# Side-chain swaps in a nanobody against a four helix bundle protein

The target was a bacterial four helix bundle protein: MELIGYKRLIVWQKTDELALLIYKITASFPKSEIFSLTSQLRRAALSVPTNIVEGYARNSRIEFKRFIVIALGSLAETKYLLDVSFRLKYIDEGVCNKAMYVADESGRLLWKLYRSIK

The starting nanobody, numbered sequentially along its chain, was: EVQLVESGGGLVQPGGSLTLSCAASGFTYPPVLNAWYRQAPGKKRELVAGIFSNGATIYDDSVKGRFTISRDNAKNSVYLQMNSLRAEDTAVYYCARFERRGGSPLTDVWGQGTLVTVSS

Predicted starting complex, target first:
Amino acid sequence: MELIGYKRLIVWQKTDELALLIYKITASFPKSEIFSLTSQLRRAALSVPTNIVEGYARNSRIEFKRFIVIALGSLAETKYLLDVSFRLKYIDEGVCNKAMYVADESGRLLWKLYRSIK
Amino acid sequence: EVQLVESGGGLVQPGGSLTLSCAASGFTYPPVLNAWYRQAPGKKRELVAGIFSNGATIYDDSVKGRFTISRDNAKNSVYLQMNSLRAEDTAVYYCARFERRGGSPLTDVWGQGTLVTVSS
């Protein structure tokens, strides 16, 4: 299938991958977390690609850079909540490391995109 | 309407320290991000550090380990602690506040800037 619009952006593809991975990971979290850690982690992860999409839609270099900065913040929150999930033993080290790897790659791509916009 | 006023800039020697302050006044909406940007002569304004509503922080690679952003909600103020200053840190520093009202577009407010000069 041919990708169009923001879906052609490698950074969007990677942050979308992260968001979906987070949904998969959190599906097994305790029910007690539904309105707490589960919802917070999912919101943070989804916000990353969502901000890229919103910035892209503005069709303005200045606006796009602003949304990339906001996306970086959502990514930082995602990484923190992943670490919390690991320390609470909701995910094992292997799962955490895999998600963190995708998050780190997302961060490098977001910074690369930010610097590339003049 | 919210207004931002920076303070704390000045002349400092390499290796020195400065603390920048950004006080917000007027009617405010909860910020999505409080940030410090800087603009060196002949260069574009660049992000230096940011602190998000949840307390998470981000830093440009060139300042990691040397600069620390913090926020005091009681004083409606944001700070940038700058340590181990280098000549390349010379710039006008601006604080910025990014807000979003419900489903509204992201909006930004900027201070007028404070000059930091690092020279021997």

All the structures and binding effects described here were predicted by computer, and none was measured.

## D108G

The predicted effect of D108G was weaker engagement of the target. The binder could not be placed reliably with either aspartate or glycine at this CDR3 position, so no contact explained the drop. The starting sequence remained the working design.

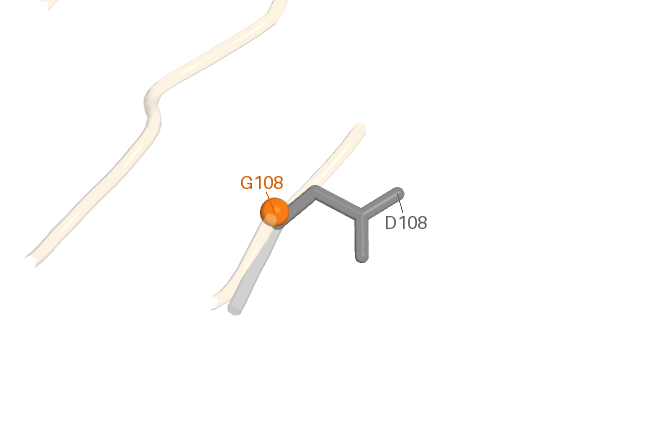
D108G, with the old binder laid onto the new pose, the old side chain gray and the new one orange; target residues, blue in close-ups, are too distant to appear here. These views use one predicted model apiece and draw its polar contacts as dashes; the description keeps to bonds found in a majority of the models.

## N54K/P105D

Introducing N54K/P105D raised the predicted affinity, and this mutant became the working design. The binder now had a credible position on the target. In CDR3, D105 formed a salt bridge with target R58, while in CDR2, K54 sat near another positive charge, target R43. Because the swaps arrived together, this comparison could not credit either one.

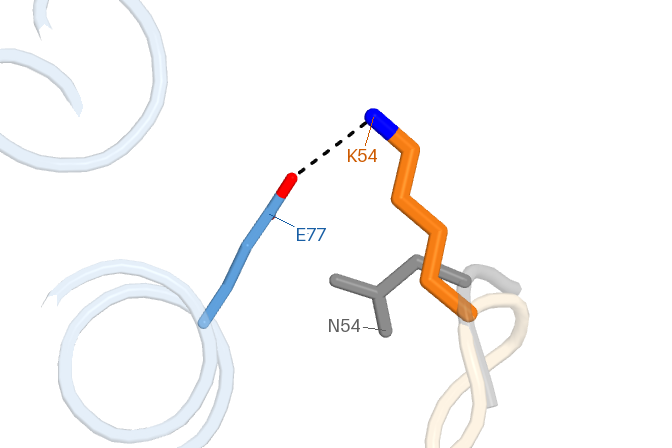
The N54K swap beside target E77.

## R101P

R101P was predicted to be neutral for binding and was not kept. Neither arginine nor proline made a lasting target contact from this CDR3 position, which may be why such different side chains were interchangeable.

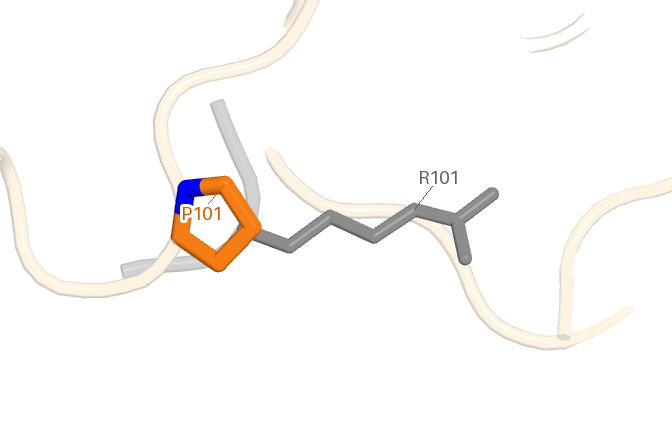
The R101P swap, with no target residue near enough to draw.

## K54N

The computed verdict on K54N was worse binding, so lysine stayed. The restored asparagine rested against target E77 and removed the like-charge pairing with target R43, which hardly explained a loss. Elsewhere, however, binder L47 lost its backbone hydrogen bond to target Y114, and binder F52 came off target V69. With D105 still in place, this reversal showed that K54 contributed in its own right.

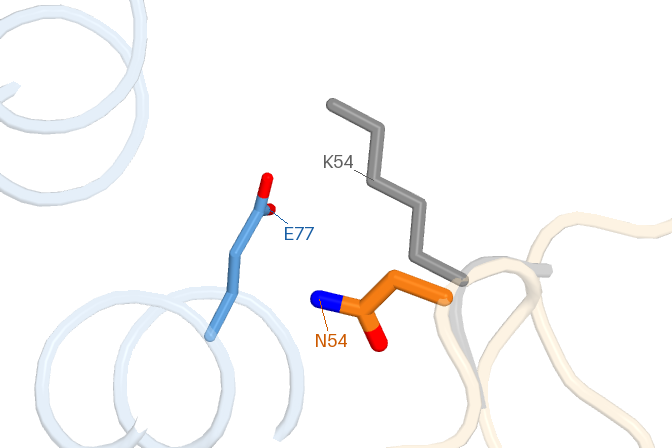
The K54N swap beside target E77.

## F98L

The F98L mutant was a stronger predicted binder and became the working design. Phenylalanine at this CDR3 position had leaned on target R66, whereas the smaller leucine only grazed R66 and I70. Binder L33 also lost contact with target I70, and binder D105 lost its salt bridge to target R58. These losses did not account for the improvement.

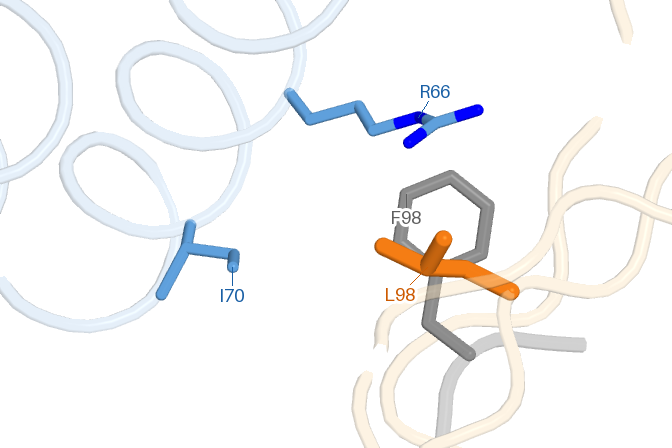
The F98L swap with target R66 and I70.

## L106R

L106R sharply reduced modelled engagement and was discarded. The CDR3 leucine had lain against target F67 and made a backbone hydrogen bond to target R66. Arginine merely brushed those two and target N51 and E54.

Binder F52 also left target V69 and I70, while framework K44 reached target K118 and framework E46 reached target K65 and Y114. A long, charged side chain probably suited the greasy patch at F67 so poorly that the whole binder shifted.

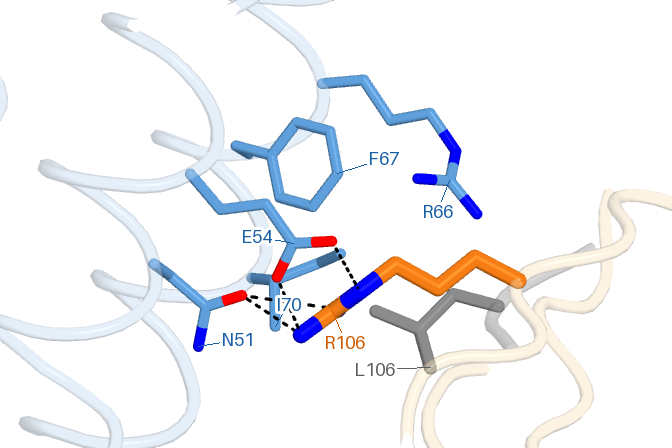
L106R, with the old binder laid onto the new pose, among target N51, E54, R66, F67 and I70.

## L33F

Putting L33F into CDR1 lowered the predicted affinity, so leucine stayed. Both side chains touched target V69, but the larger ring seemed to disturb its neighbours. Binder L47, F52 and D60 lost their respective contacts with target V69, I70 and W111. New ones, from binder F52, I58 and L98 to target L72, W111 and R66, evidently did not compensate.

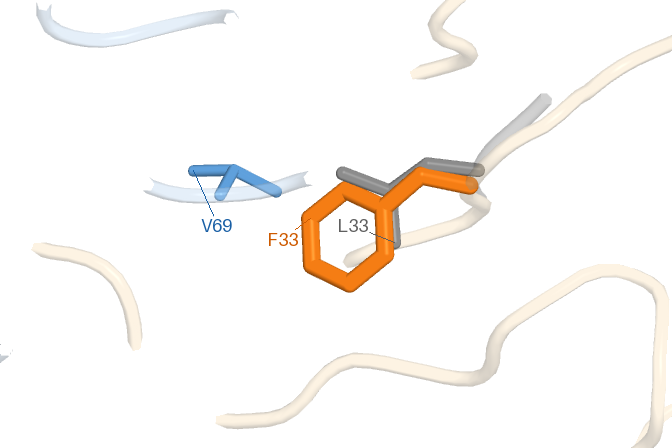
The L33F swap beside target V69.

## I58L

I58L was predicted to harm binding and was not adopted. At this CDR2 position, leucine kept isoleucine's contact with target L72 and also reached target W111, while binder D60 lost its hold on that tryptophan. The two side chains are equal in size and similarly hydrophobic, so the cost in this setting probably came from their different branching.

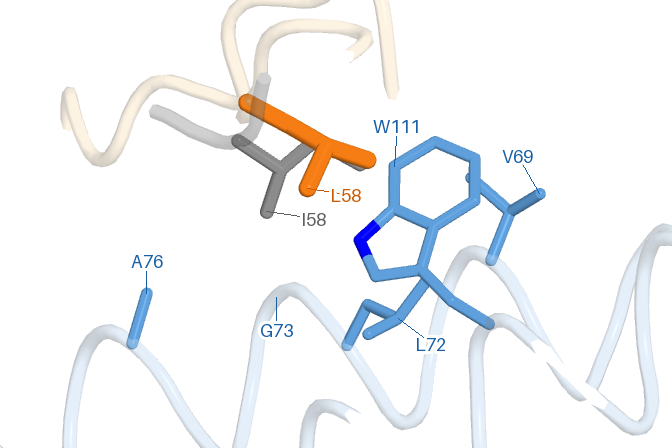
The I58L swap with target V69, L72, G73, A76 and W111.

## F52N

For F52N, the computed verdict was better binding, and the swap joined the working design. The CDR2 phenylalanine had covered target V69, I70 and G73. Asparagine instead hydrogen-bonded to the backbone of G73, which glycine's lack of a side chain leaves accessible.

Binder K54 now settled against target E77, and binder A56 against target A76 and E77. Removing the ring plausibly let the loop lie closer to the helix.

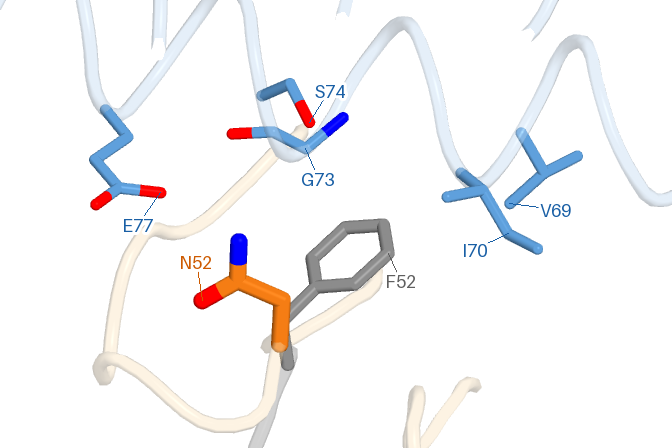
The F52N swap with target V69, I70, G73, S74 and E77.

## I58V

The I58V mutant was predicted to bind far more weakly than the working design and was dropped. Valine touched target L72 just as isoleucine had, so the contacts offered no clear reason. Being one carbon smaller, it may have filled the space beside the helix less completely.

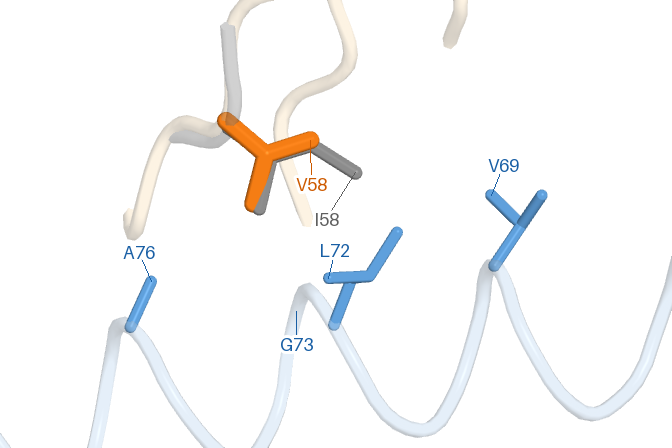
The I58V swap with target V69, L72, G73 and A76.

## I58L alongside N52

With N52 in the binder, I58L left predicted engagement comparable to the working design's, and isoleucine was retained. Leucine again added target W111 to the existing contact with target L72, but this time nothing was lost elsewhere. Its earlier penalty apparently depended on the neighbouring residue at binder position 52.

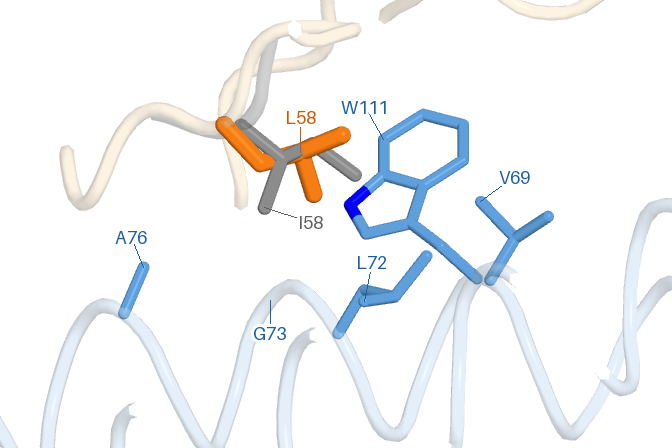
I58L in the N52 binder, with target V69, L72, G73, A76 and W111.

## K54E

Introducing K54E greatly lowered the predicted affinity, and lysine was kept. Both side chains lay against target E77, but glutamate put a negative charge beside that acidic residue, making repulsion the likely cause. Together with the milder loss for neutral asparagine, this suggested that the position preferred a positive charge despite nearby target R43.

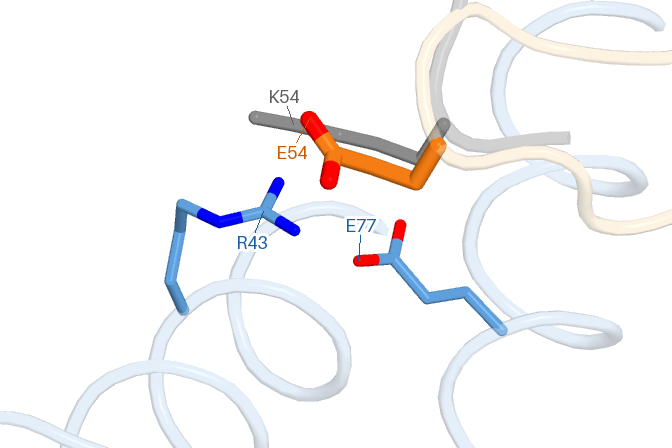
The K54E swap with target R43 and E77.

## N52Y

N52Y was predicted to be highly detrimental and was set aside. Tyrosine preserved the hydrogen bond to the backbone of target G73, added one to that of target V69, and pressed against both residues.

However, binder L33 lost target V69, and binder K54 and A56 no longer nestled against target E77, although K54 gained a salt bridge to it. Like phenylalanine, the bulky ring may have made its own contacts at its neighbours' expense.

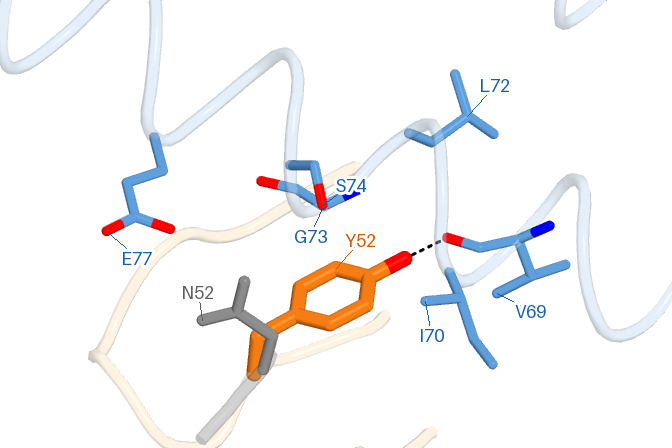
The N52Y swap with target V69, I70, L72, G73, S74 and E77.

## N52F/K54N

The modelled verdict on N52F/K54N was much worse binding, so neither reversal was kept. Phenylalanine traded the backbone hydrogen bond for its old seat on target V69, I70 and G73, and binder N54 scarcely reached target E77. Binder A56 lost target A76 and E77, and binder L47 lost its backbone hydrogen bond to target Y114. The result agreed with the single swaps at both positions, without showing how the damage was divided.

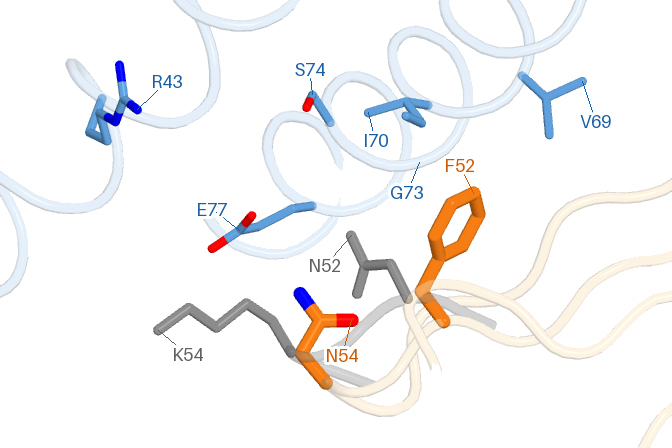
The N52F/K54N swaps with target R43, V69, I70, G73, S74 and E77.

## S104E

The S104E mutant was about level with the working design in predicted binding and was not carried forward. The CDR3 serine had made a backbone hydrogen bond to target R58, whereas glutamate only skimmed that arginine. The opposite charges were close, but no salt bridge formed.

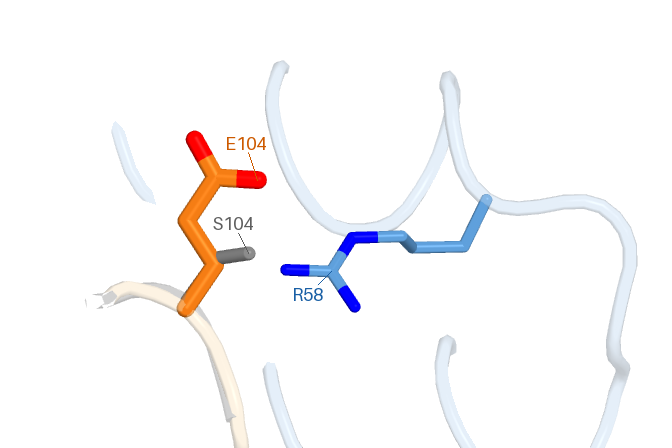
The S104E swap beside target R58.

## Y59L

Y59L had little effect on computed engagement, and tyrosine stayed. Both residues made only glancing contact with target W111, suggesting that the interface depended little on this CDR2 side chain.

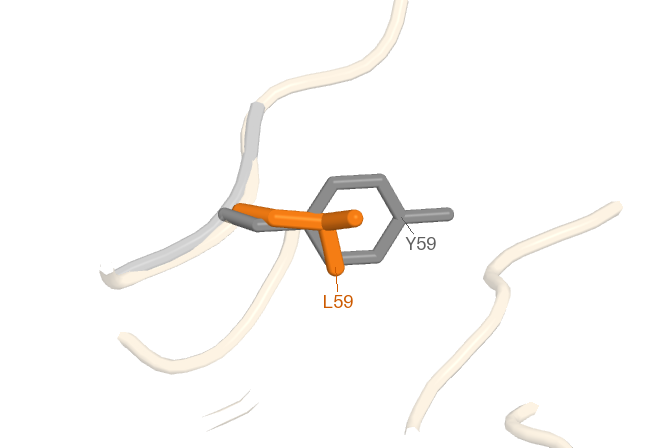
The Y59L swap, with no target residue near enough to draw.

## L98F

Introducing L98F raised the predicted affinity, and the working design took phenylalanine back. Leucine had by now been resting on target R66 and I70, and the ring extended that coverage to target V69. Binder L33 replaced binder V32 against target I70, while binder N52 drew up against target G73 and gained a hydrogen bond to target E77.

The opposite swap had helped earlier, and the only difference between the two settings was F52N. Rings at binder positions 52 and 98 may have competed for the same stretch of helix, so that shrinking the first made room for the second.

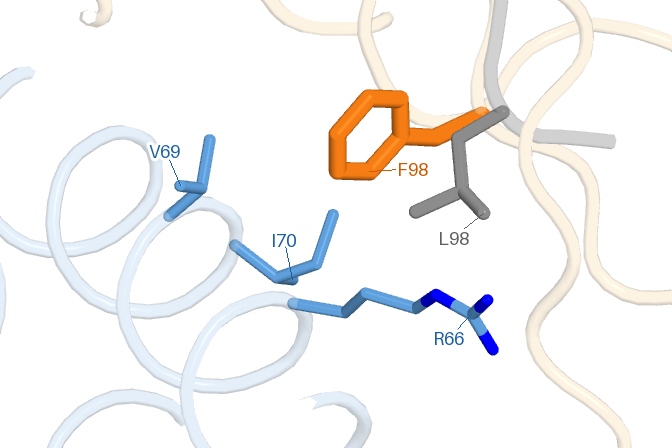
The L98F swap with target R66, V69 and I70.

## L106V

L106V was predicted to be neutral, so leucine remained. Valine held the same contacts with target R66, F67 and I70 and added a backbone hydrogen bond to R66. Binder D105 regained its salt bridge to target R58, binder R100 lost a hydrogen bond to target N51, and binder V32 took over from L33 at target I70. This patch seemed to accept a smaller hydrophobic residue much more readily than it had arginine.

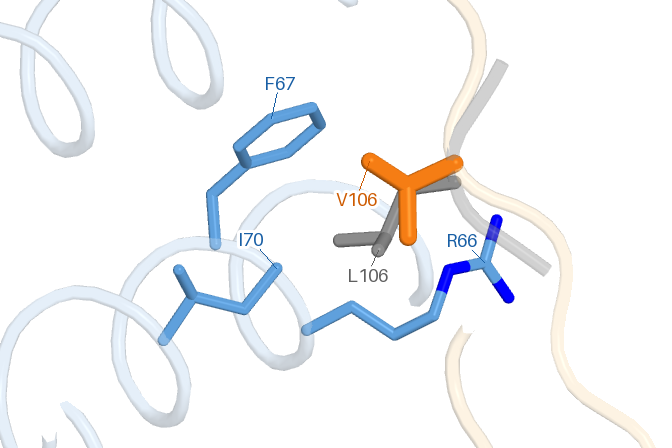
The L106V swap with target R66, F67 and I70.

## D108Y

The computed verdict on D108Y was worse binding, and aspartate stayed. Tyrosine still lay against target R66 but could not replace aspartate's salt bridge to it. Binder R100 also lost its hydrogen bond to target N51, and binder V32 replaced L33 at target I70. Those two changes had also accompanied the neutral L106V, which made the missing charge pair the likelier cause.

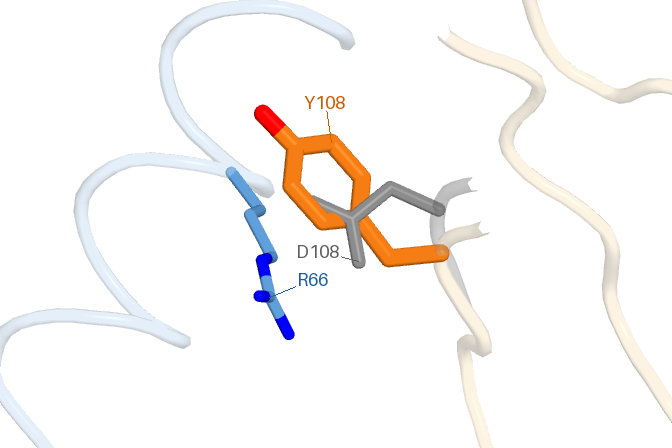
The D108Y swap beside target R66.

## The resulting design: F52N/N54K/P105D

The best design was the one reached with L98F. It differed from the start only by F52N/N54K/P105D, yet it was predicted to bind far better and had a confidently modelled interface.

Its sequence was: EVQLVESGGGLVQPGGSLTLSCAASGFTYPPVLNAWYRQAPGKKRELVAGINSKGATIYDDSVKGRFTISRDNAKNSVYLQMNSLRAEDTAVYYCARFERRGGSDLTDVWGQGTLVTVSS

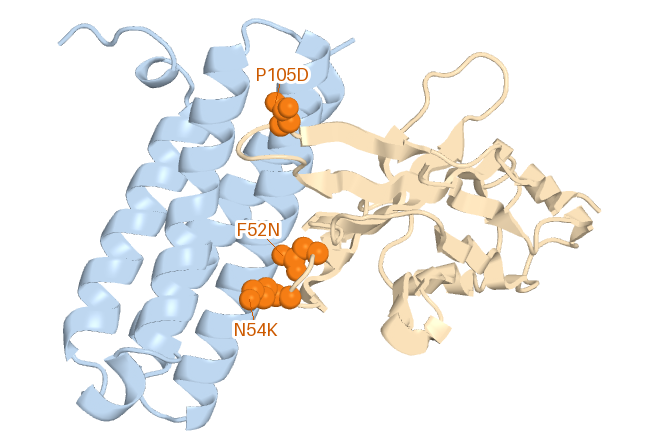
The whole final complex, with the target pale blue, the binder pale orange and the side chains that differ from the start as orange spheres.

## What this target wants from a binder

The predictions favored hydrophobic coverage of the target helix from R66 to L72, supplied by binder L33, L47, I58, F98 and L106, with L47 also reaching target W111 and Y114. Isoleucine was the most dependable choice at binder position 58, and leucine or valine served at 106. Phenylalanine was preferred at 98 only once the ring at 52 was gone.

In CDR2, they favored a small, polar asparagine at 52 to bond with the backbone of target G73, with lysine at 54 and A56 lying against target E77. Salt bridges surrounded this core, from binder D108 to target R66, R100 to target E54 and D60 to target R115, although only the first was tested by a swap. Binder D105 was carried along without its contribution being isolated, and binder positions 59, 101 and 104 tolerated the swaps tried.

The predictions disfavored aromatic rings at binder positions 33 and 52, asparagine and especially glutamate at 54, valine at 58, arginine at 106 and loss of the aspartate at 108. Overall, they favored side chains that matched the local charge and left their neighbours room to reach the helix.